User: How does a nanobody grip a site where greasy strand residues lie beside charged, polar loops? It has to cover the hydrophobic surface without leaving polar groups buried and unpaired. The target is a 3D domain-containing protein from Alicyclobacillus.

Target sequence: MQKESDSSADLEPLGHFTVTAYALTVQSTGKSPGMPGFGITASGSHAHVGRTVAVDPTVIPIGSLIFIDLPGVGWRLAEDTGGAIKGHHIDLLLPSDSKALKFGIKHGVKVYTMSR

Starting nanobody: QVQLQESGGGLVQAGGSLRLSCAASGSISSLNFVGWYRQAPGKLRELVAAIFRSGRTIYADSVKGRFTISRDNAKNTVYLQMNSLKAEDTAVYYCNAVSYQNGIFEQYWGQGTQVTVSS

Structure prediction before any mutation:
Amino acid sequence: MQKESDSSADLEPLGHFTVTAYALTVQSTGKSPGMPGFGITASGSHAHVGRTVAVDPTVIPIGSLIFIDLPGVGWRLAEDTGGAIKGHHIDLLLPSDSKALKFGIKHGVKVYTMSR
Amino acid sequence: QVQLQESGGGLVQAGGSLRLSCAASGSISSLNFVGWYRQAPGKLRELVAAIFRSGRTIYADSVKGRFTISRDNAKNTVYLQMNSLKAEDTAVYYCNAVSYQNGIFEQYWGQGTQVTVSS
């Protein structure tokens, strides 16, 4: 018997998020290079600029591939958390504190997750 | 593992049309997402249009009704038909592909093709 599967949406909207930014610095993380746990995400992976974001895992499960509808951002992997990152809040990993400060805070950002 | 090569850019008068092509070195039918981005001078790169493995398409609001993305799996090529071009469409256009399988995220970019719309 042939099994048909309905295509689910390729992207499911997650709603509107506040997006902030951080860097792997003592100012942002409380850890310096060489300290235990420096650069290690909540998932146990090494953090990577251009890939890693911190999320509230009750809203966006760790391991989710998401599309952040902001110029210069796009696809990111939800692999980290933070004490201040709760609800509809995403913290974007950038290369430096100065770039994170320049990024600022973006409100009302549409975010999607890739189905399956 | 996937190499992307854009072509079809050039100079065109406002109101005109261009068709961009993105040829892939591997099968595009296995990619979760193939998209066109653009980056104007002094601006950040933004998504213009995309086609998913399912064939579903999405468009930026600024191009809806004017641009059409399509896919030819046999030729491993994705096309962007751009009609009613405006000066604001002037940018380098990049092809992008994404796969996410078995927890492995991979993202591929082409080198870009320049589109210049003269008024």

Expert: Every structure and outcome here is computed, and none is measured. Numbering runs sequentially along each chain, with no antibody scheme.

At the start, the binder's CDR3 covers the target's L65, W75 and L77, while CDR1 meets W75 and M114. CDR2 lies against the target's D10 and L11, and the framework reaches its F67, P71 and G72. Each swap is in the binder, and each mutant is compared with the working design, the best one so far.

User: S99 in CDR3 makes no lasting contact with the target. What does S99T do?

Expert: Predicted stability is essentially unchanged. Threonine finds no partner either, so its extra methyl probably has nothing to cover. The binder's Y100 loses touch with the target's L77, at no evident cost.

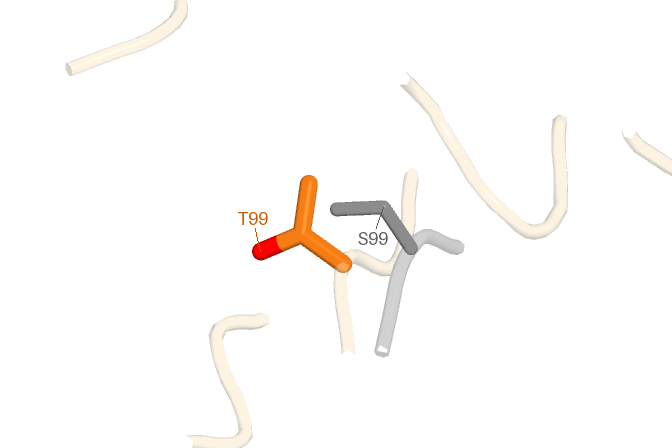
S99T, with no target residue near enough to draw; close-ups show the old side chain in gray, the new one in orange and target residues in blue. These views use one predicted model apiece and draw its polar contacts as dashes; the text follows the consensus of the predictions, so the two can differ.

User: F52 in CDR2 rests against the target's D10 and L11. What about F52W?

Expert: It is predicted to destabilize the complex. Tryptophan keeps both neighbors and adds the target's A9, including a backbone hydrogen bond, but the binder changes position. Accommodating the larger ring may cost more than those contacts return.

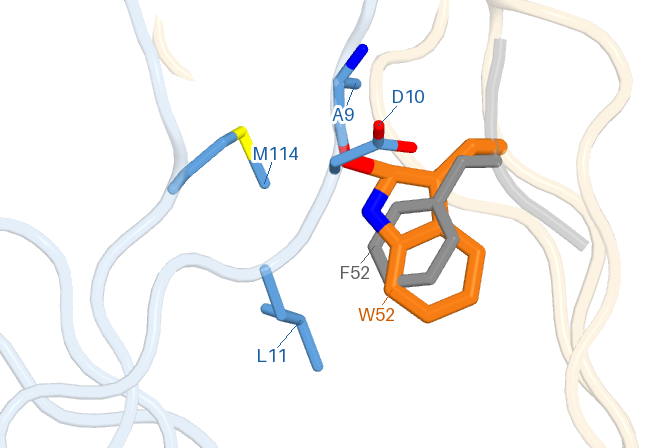
F52W beside the target's A9, D10, L11 and M114.

User: F105 in CDR3 lies on the target's R51, L65 and W75. How does F105W fare?

Expert: It comes out about even in predicted stability. The indole keeps L65 but trades R51 and W75 for the target's L77, M114, S115 and R116. Nearby contacts rearrange too: the binder's N96 gains a hydrogen bond to W75, while its Y100 loses one to the target's G63. Gains and losses seem to cancel, and F105 stays.

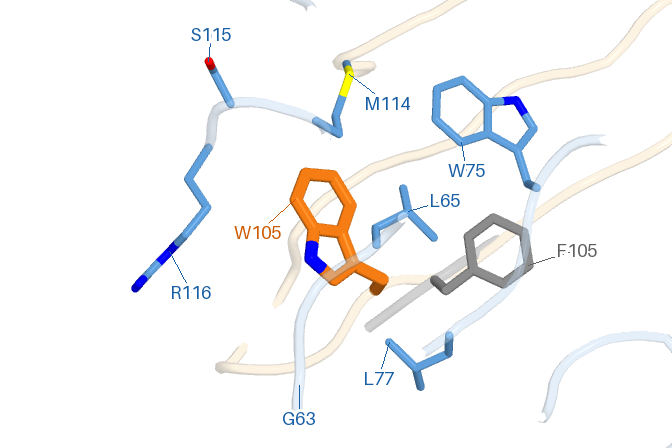
F105W among the target's L65, W75, L77, M114 and R116.

User: V98, also in CDR3, touches the target's W75. And V98W?

Expert: The swap is predicted to destabilize the complex severely, and no reliable binding arrangement emerges. A plausible reading is that the space beside W75 cannot hold an indole.

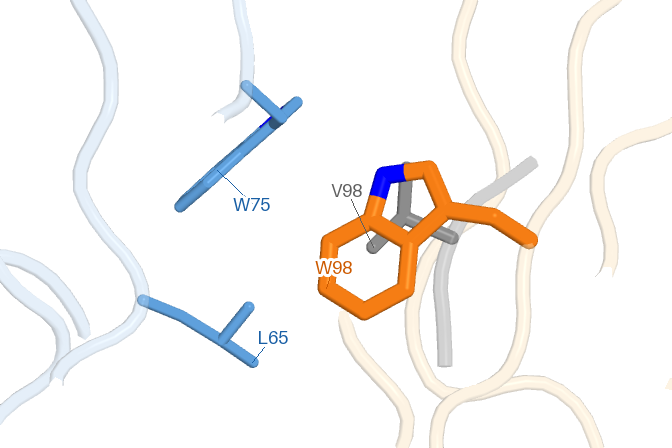
V98W near the target's L65 and W75.

User: What happens with F52S, replacing the ring against the target's D10 and L11?

Expert: Predicted stability holds roughly level. Serine hydrogen-bonds to D10 and the binder resettles, bringing its F33 and I58 onto the target's L11, and F33 onto M114 as well. Those neighbors may make up for the missing ring. The working design keeps F52.

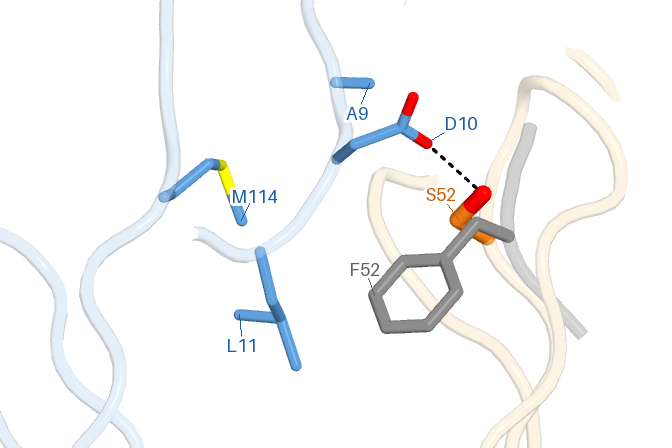
F52S with the target's A9, D10, L11 and M114.

User: And F52K, at that same contact with D10 and L11?

Expert: A large destabilization is predicted, with no trustworthy placement of the binder. Lysine might seem a natural partner for the target's D10, but it could leave a charge partly buried against L11.

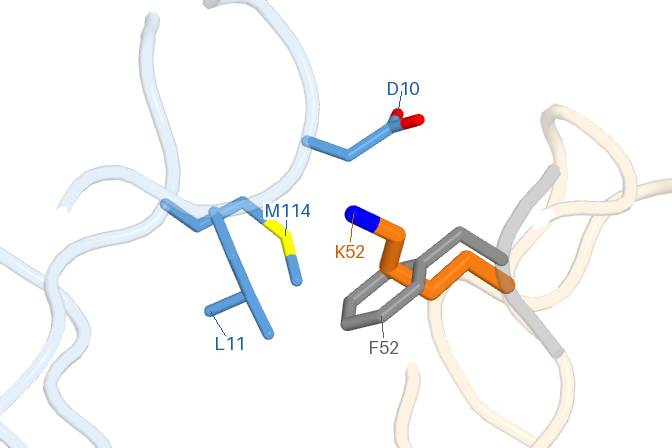
F52K near the target's D10, L11 and M114.

User: Y100 in CDR3 covers the target's L65 and L77 and hydrogen-bonds to the G63 backbone. What does Y100W do?

Expert: This mutant is predicted to stabilize the complex and becomes the working design. Tryptophan gives up the hydrogen bond and, in this model, L77, but keeps L65 and reaches the target's M114 and R116. Broad coverage of that largely nonpolar surface seems worth more than the tyrosine hydroxyl.

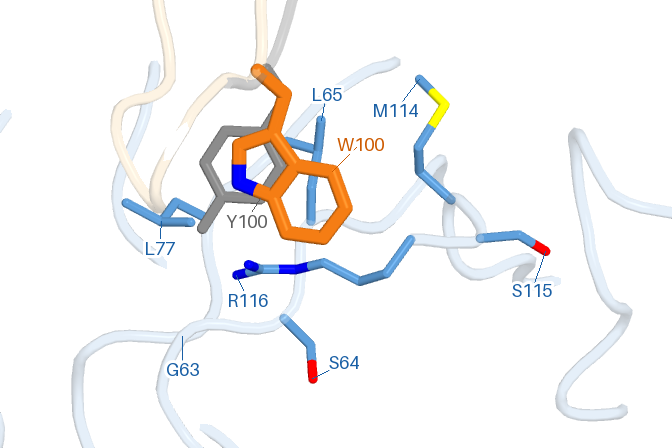
Y100W amid the target's G63, L65, L77, M114 and R116.

User: F33 in CDR1 leans on the target's W75. How about F33W?

Expert: The prediction is a more stable complex, so W33 joins W100 in the working design. The larger ring retains W75 and extends to the target's F67, probably burying more of this aromatic patch.

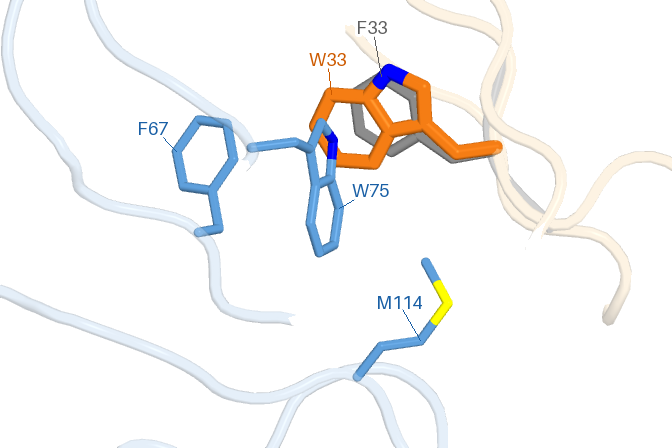
F33W beside the target's F67, W75 and M114.

User: F52 still sits against the target's D10 and L11. What about F52Y?

Expert: It is predicted to destabilize the complex sharply. Tyrosine touches the same residues, and the binder's W100 loses the target's R116, which hardly explains so large an effect. The added hydroxyl may be crowded or lack a partner.

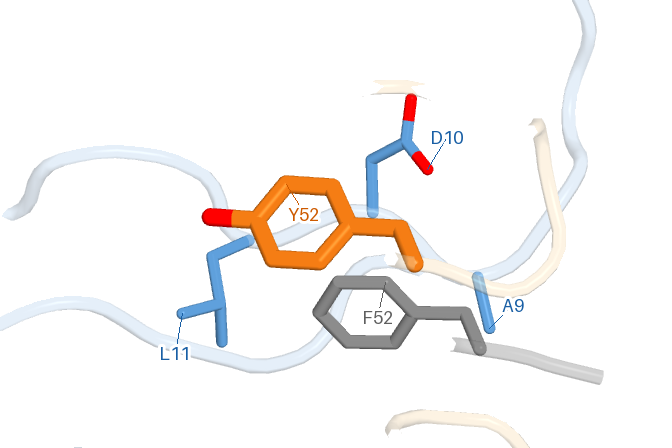
F52Y next to the target's A9, D10 and L11.

User: R56 in CDR2 forms a salt bridge with the target's D10, and N96 in CDR3 grazes its W75. What comes of R56S+N96D?

Expert: Together they are predicted to stabilize the complex, and both enter the working design. S56 hydrogen-bonds to D10, while D96 still only skims W75. The binder's F52 gains the target's S8, and W100 loses R116. A shorter side chain may let CDR2 settle closer, or the lower net charge may help, but neither swap can be credited alone.

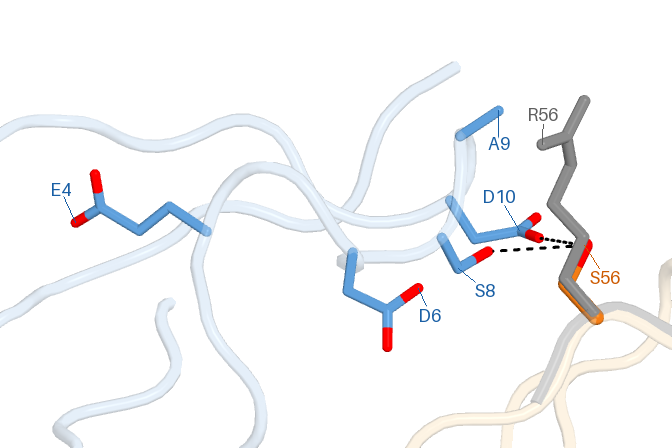
R56S near the target's D6, S8, A9 and D10.

User: Y59 in CDR2 just brushes the target's Q2. What does Y59F do?

Expert: Stability is predicted to stay much the same. Phenylalanine has no persistent contact, and the binder's F52 slips off the target's S8. The hydroxyl apparently contributes little, and Y59 remains.

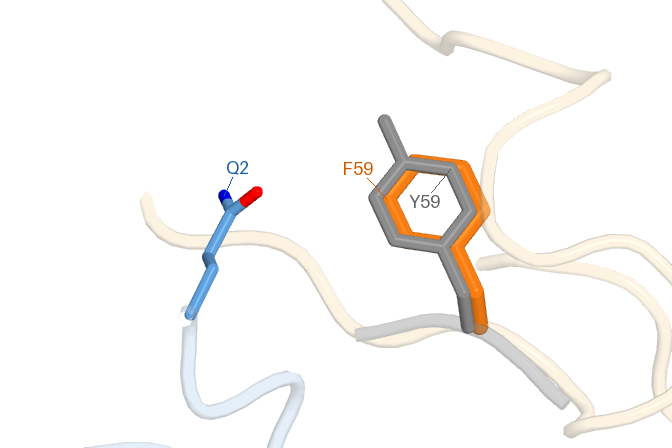
Y59F near the target's Q2.

User: How does F105V fare, replacing the ring on the target's R51, L65 and W75?

Expert: Here the complex is predicted to be far less stable. Valine reaches only L65. The binder's W100 loses the target's M114, and F52 exchanges S8 for M114. Valine is probably too small to span the patch.

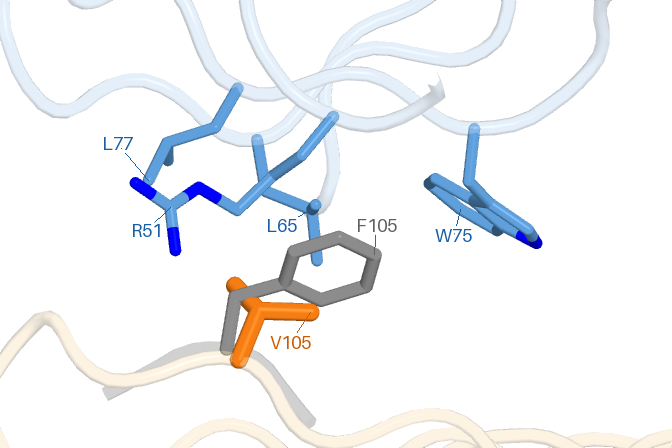
F105V with the target's R51, L65, W75 and L77.

User: And F105I, in place of that same ring on R51, L65 and W75?

Expert: It too is predicted to destabilize the complex greatly, and the binder finds no convincing position. Since tryptophan is tolerated here, a broad, flat ring seems to matter more than hydrophobicity alone.

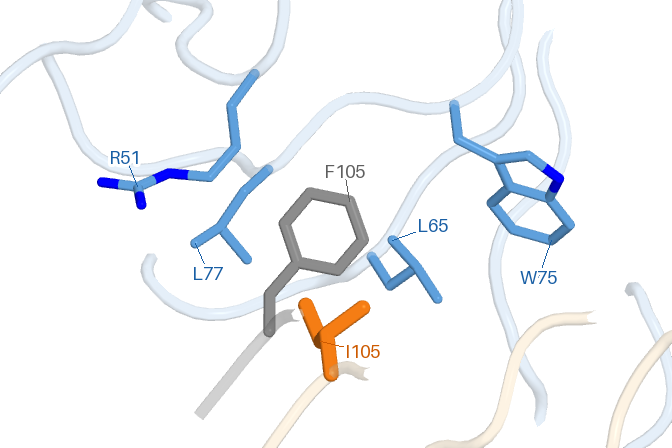
F105I near the target's R51, L65, W75 and L77.

User: Y59 brushes the target's Q2, and Q107 in CDR3 lightly touches its G50 and W75. What about Y59L+Q107R?

Expert: The pair is predicted to destabilize the complex. L59 makes a backbone hydrogen bond with Q2 and touches the target's E4. R107 lies on W75 but comes close to the target's R76. Repulsion between the arginines is a plausible cause, though neither swap is tested alone.

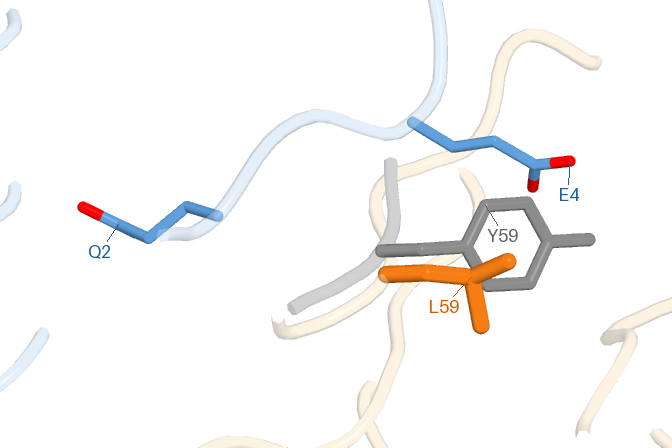
Y59L beside the target's Q2 and E4.

User: F52 now touches the target's S8, D10 and L11. What does F52L do?

Expert: There is little predicted change, so F52 stays. Leucine keeps D10 and L11, and a backbone hydrogen bond from the binder's S54 to D10 appears as the one from S56 goes. With serine also tolerated, this position seems to accept uncharged residues no larger than phenylalanine.

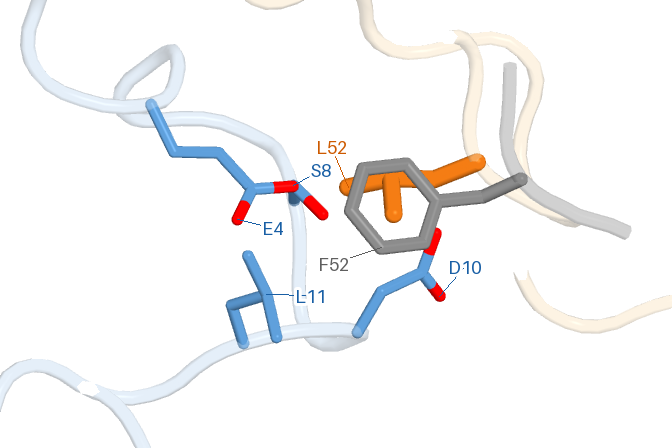
F52L with the target's S8, D10 and L11.

User: In the working design, W100 covers the target's L65, L77 and M114, and F105 its R51, L65 and W75. How does W100Y+F105Q fare?

Expert: Strong destabilization is predicted, and the bound arrangement becomes uncertain. One swap undoes an earlier gain, and the other puts a polar amide on largely nonpolar surface. Both could contribute, in unknown shares.

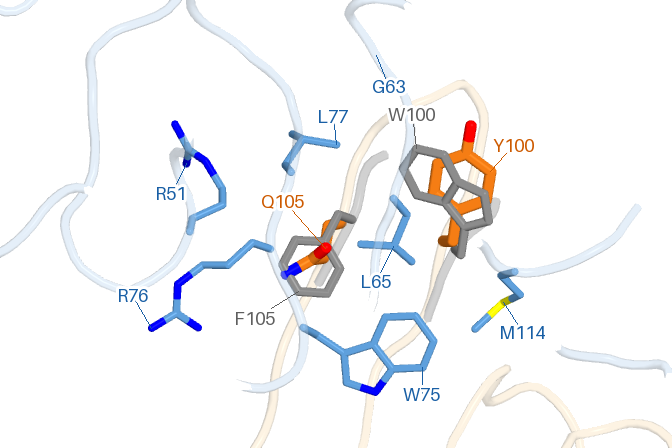
W100Y+F105Q laid onto the earlier design's pose, near the target's R51, L65, W75, L77 and M114.

User: What about V98A, where valine meets the target's W75?

Expert: It is predicted to destabilize the complex substantially. Alanine makes no lasting contact, and the binder's F105 and F52 lose the target's R51 and S8, respectively. With both tryptophan and alanine disfavored, valine probably fills a snug space and supports the loop around it.

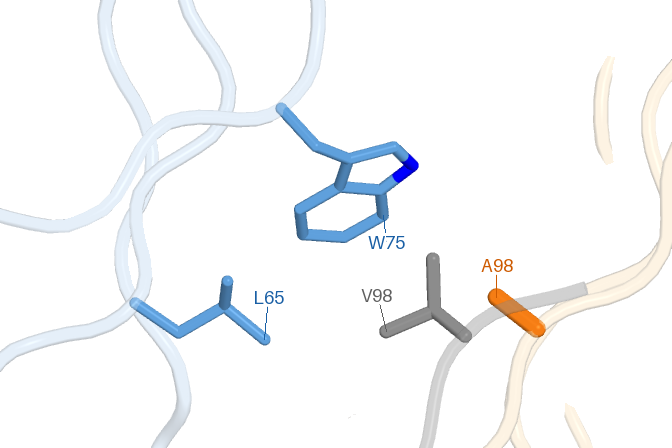
V98A near the target's L65 and W75.

User: S56 hydrogen-bonds to the target's D10, and F105 lies on its R51, L65 and W75. What comes of S56K+F105Y?

Expert: The predicted complex is much less stable. The binder moves, K56 only skims the target's D6 and D10, and Y105 keeps R51 and L65 but loses W75. An unpaired charge or an awkward hydroxyl could be responsible, and the two cannot be separated.

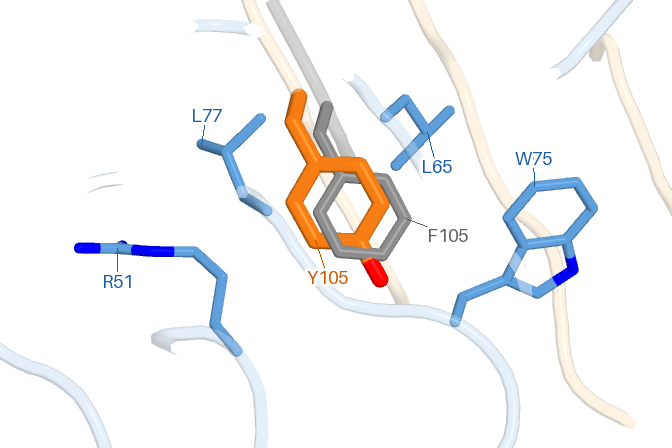
F105Y among the target's R51, L65, W75 and L77.

User: And Y59G, removing the side chain that brushes the target's Q2?

Expert: Predicted stability barely moves, and Y59 is kept. Glycine makes only glancing contact with the target's M1, which suggests that the side chain here matters little to the interface.

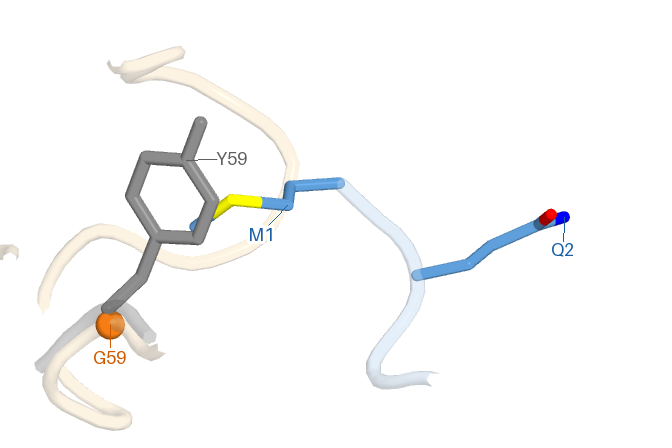
Y59G near the target's M1 and Q2.

User: Which design comes out best overall?

Expert: The one carrying F33W+R56S+N96D+Y100W. It is predicted to form a far more stable complex than the starting nanobody, with a confidently modelled interface.

Final sequence: QVQLQESGGGLVQAGGSLRLSCAASGSISSLNWVGWYRQAPGKLRELVAAIFRSGSTIYADSVKGRFTISRDNAKNTVYLQMNSLKAEDTAVYYCDAVSWQNGIFEQYWGQGTQVTVSS

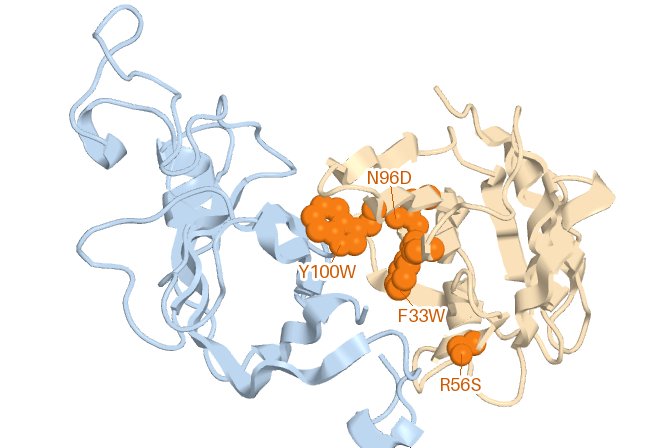
The whole final complex, with the target in pale blue, the binder in pale orange and the side chains that differ from the start as orange spheres.

User: So what does this target want from a binder?

Expert: The predictions favor broad aromatic coverage of its hydrophobic strands. The binder's W33 spans the target's F67 and W75, and W100 covers L65, L77 and M114. Position 105 does best with phenylalanine, lying on R51, L65 and W75, or with tryptophan. Position 98 favors a compact valine against W75.

Around the target's D10 and L11, the predictions favor an uncharged residue no larger than phenylalanine at binder position 52, with S54 and S56 hydrogen-bonding to D10. The support for S56 comes only in combination with D96. Positions 59 and 99 appear to contribute little.

Other modelled contacts go untested: the binder's N32, L44 and L47 meet the target's M114, P71 and F67, respectively, its R45 backbone bonds to G72, and its K64 forms a salt bridge with D6.

The predictions argue against tryptophan, tyrosine or lysine at 52, tryptophan or alanine at 98, valine or isoleucine at 105 and, more tentatively, a positive charge near the target's R76.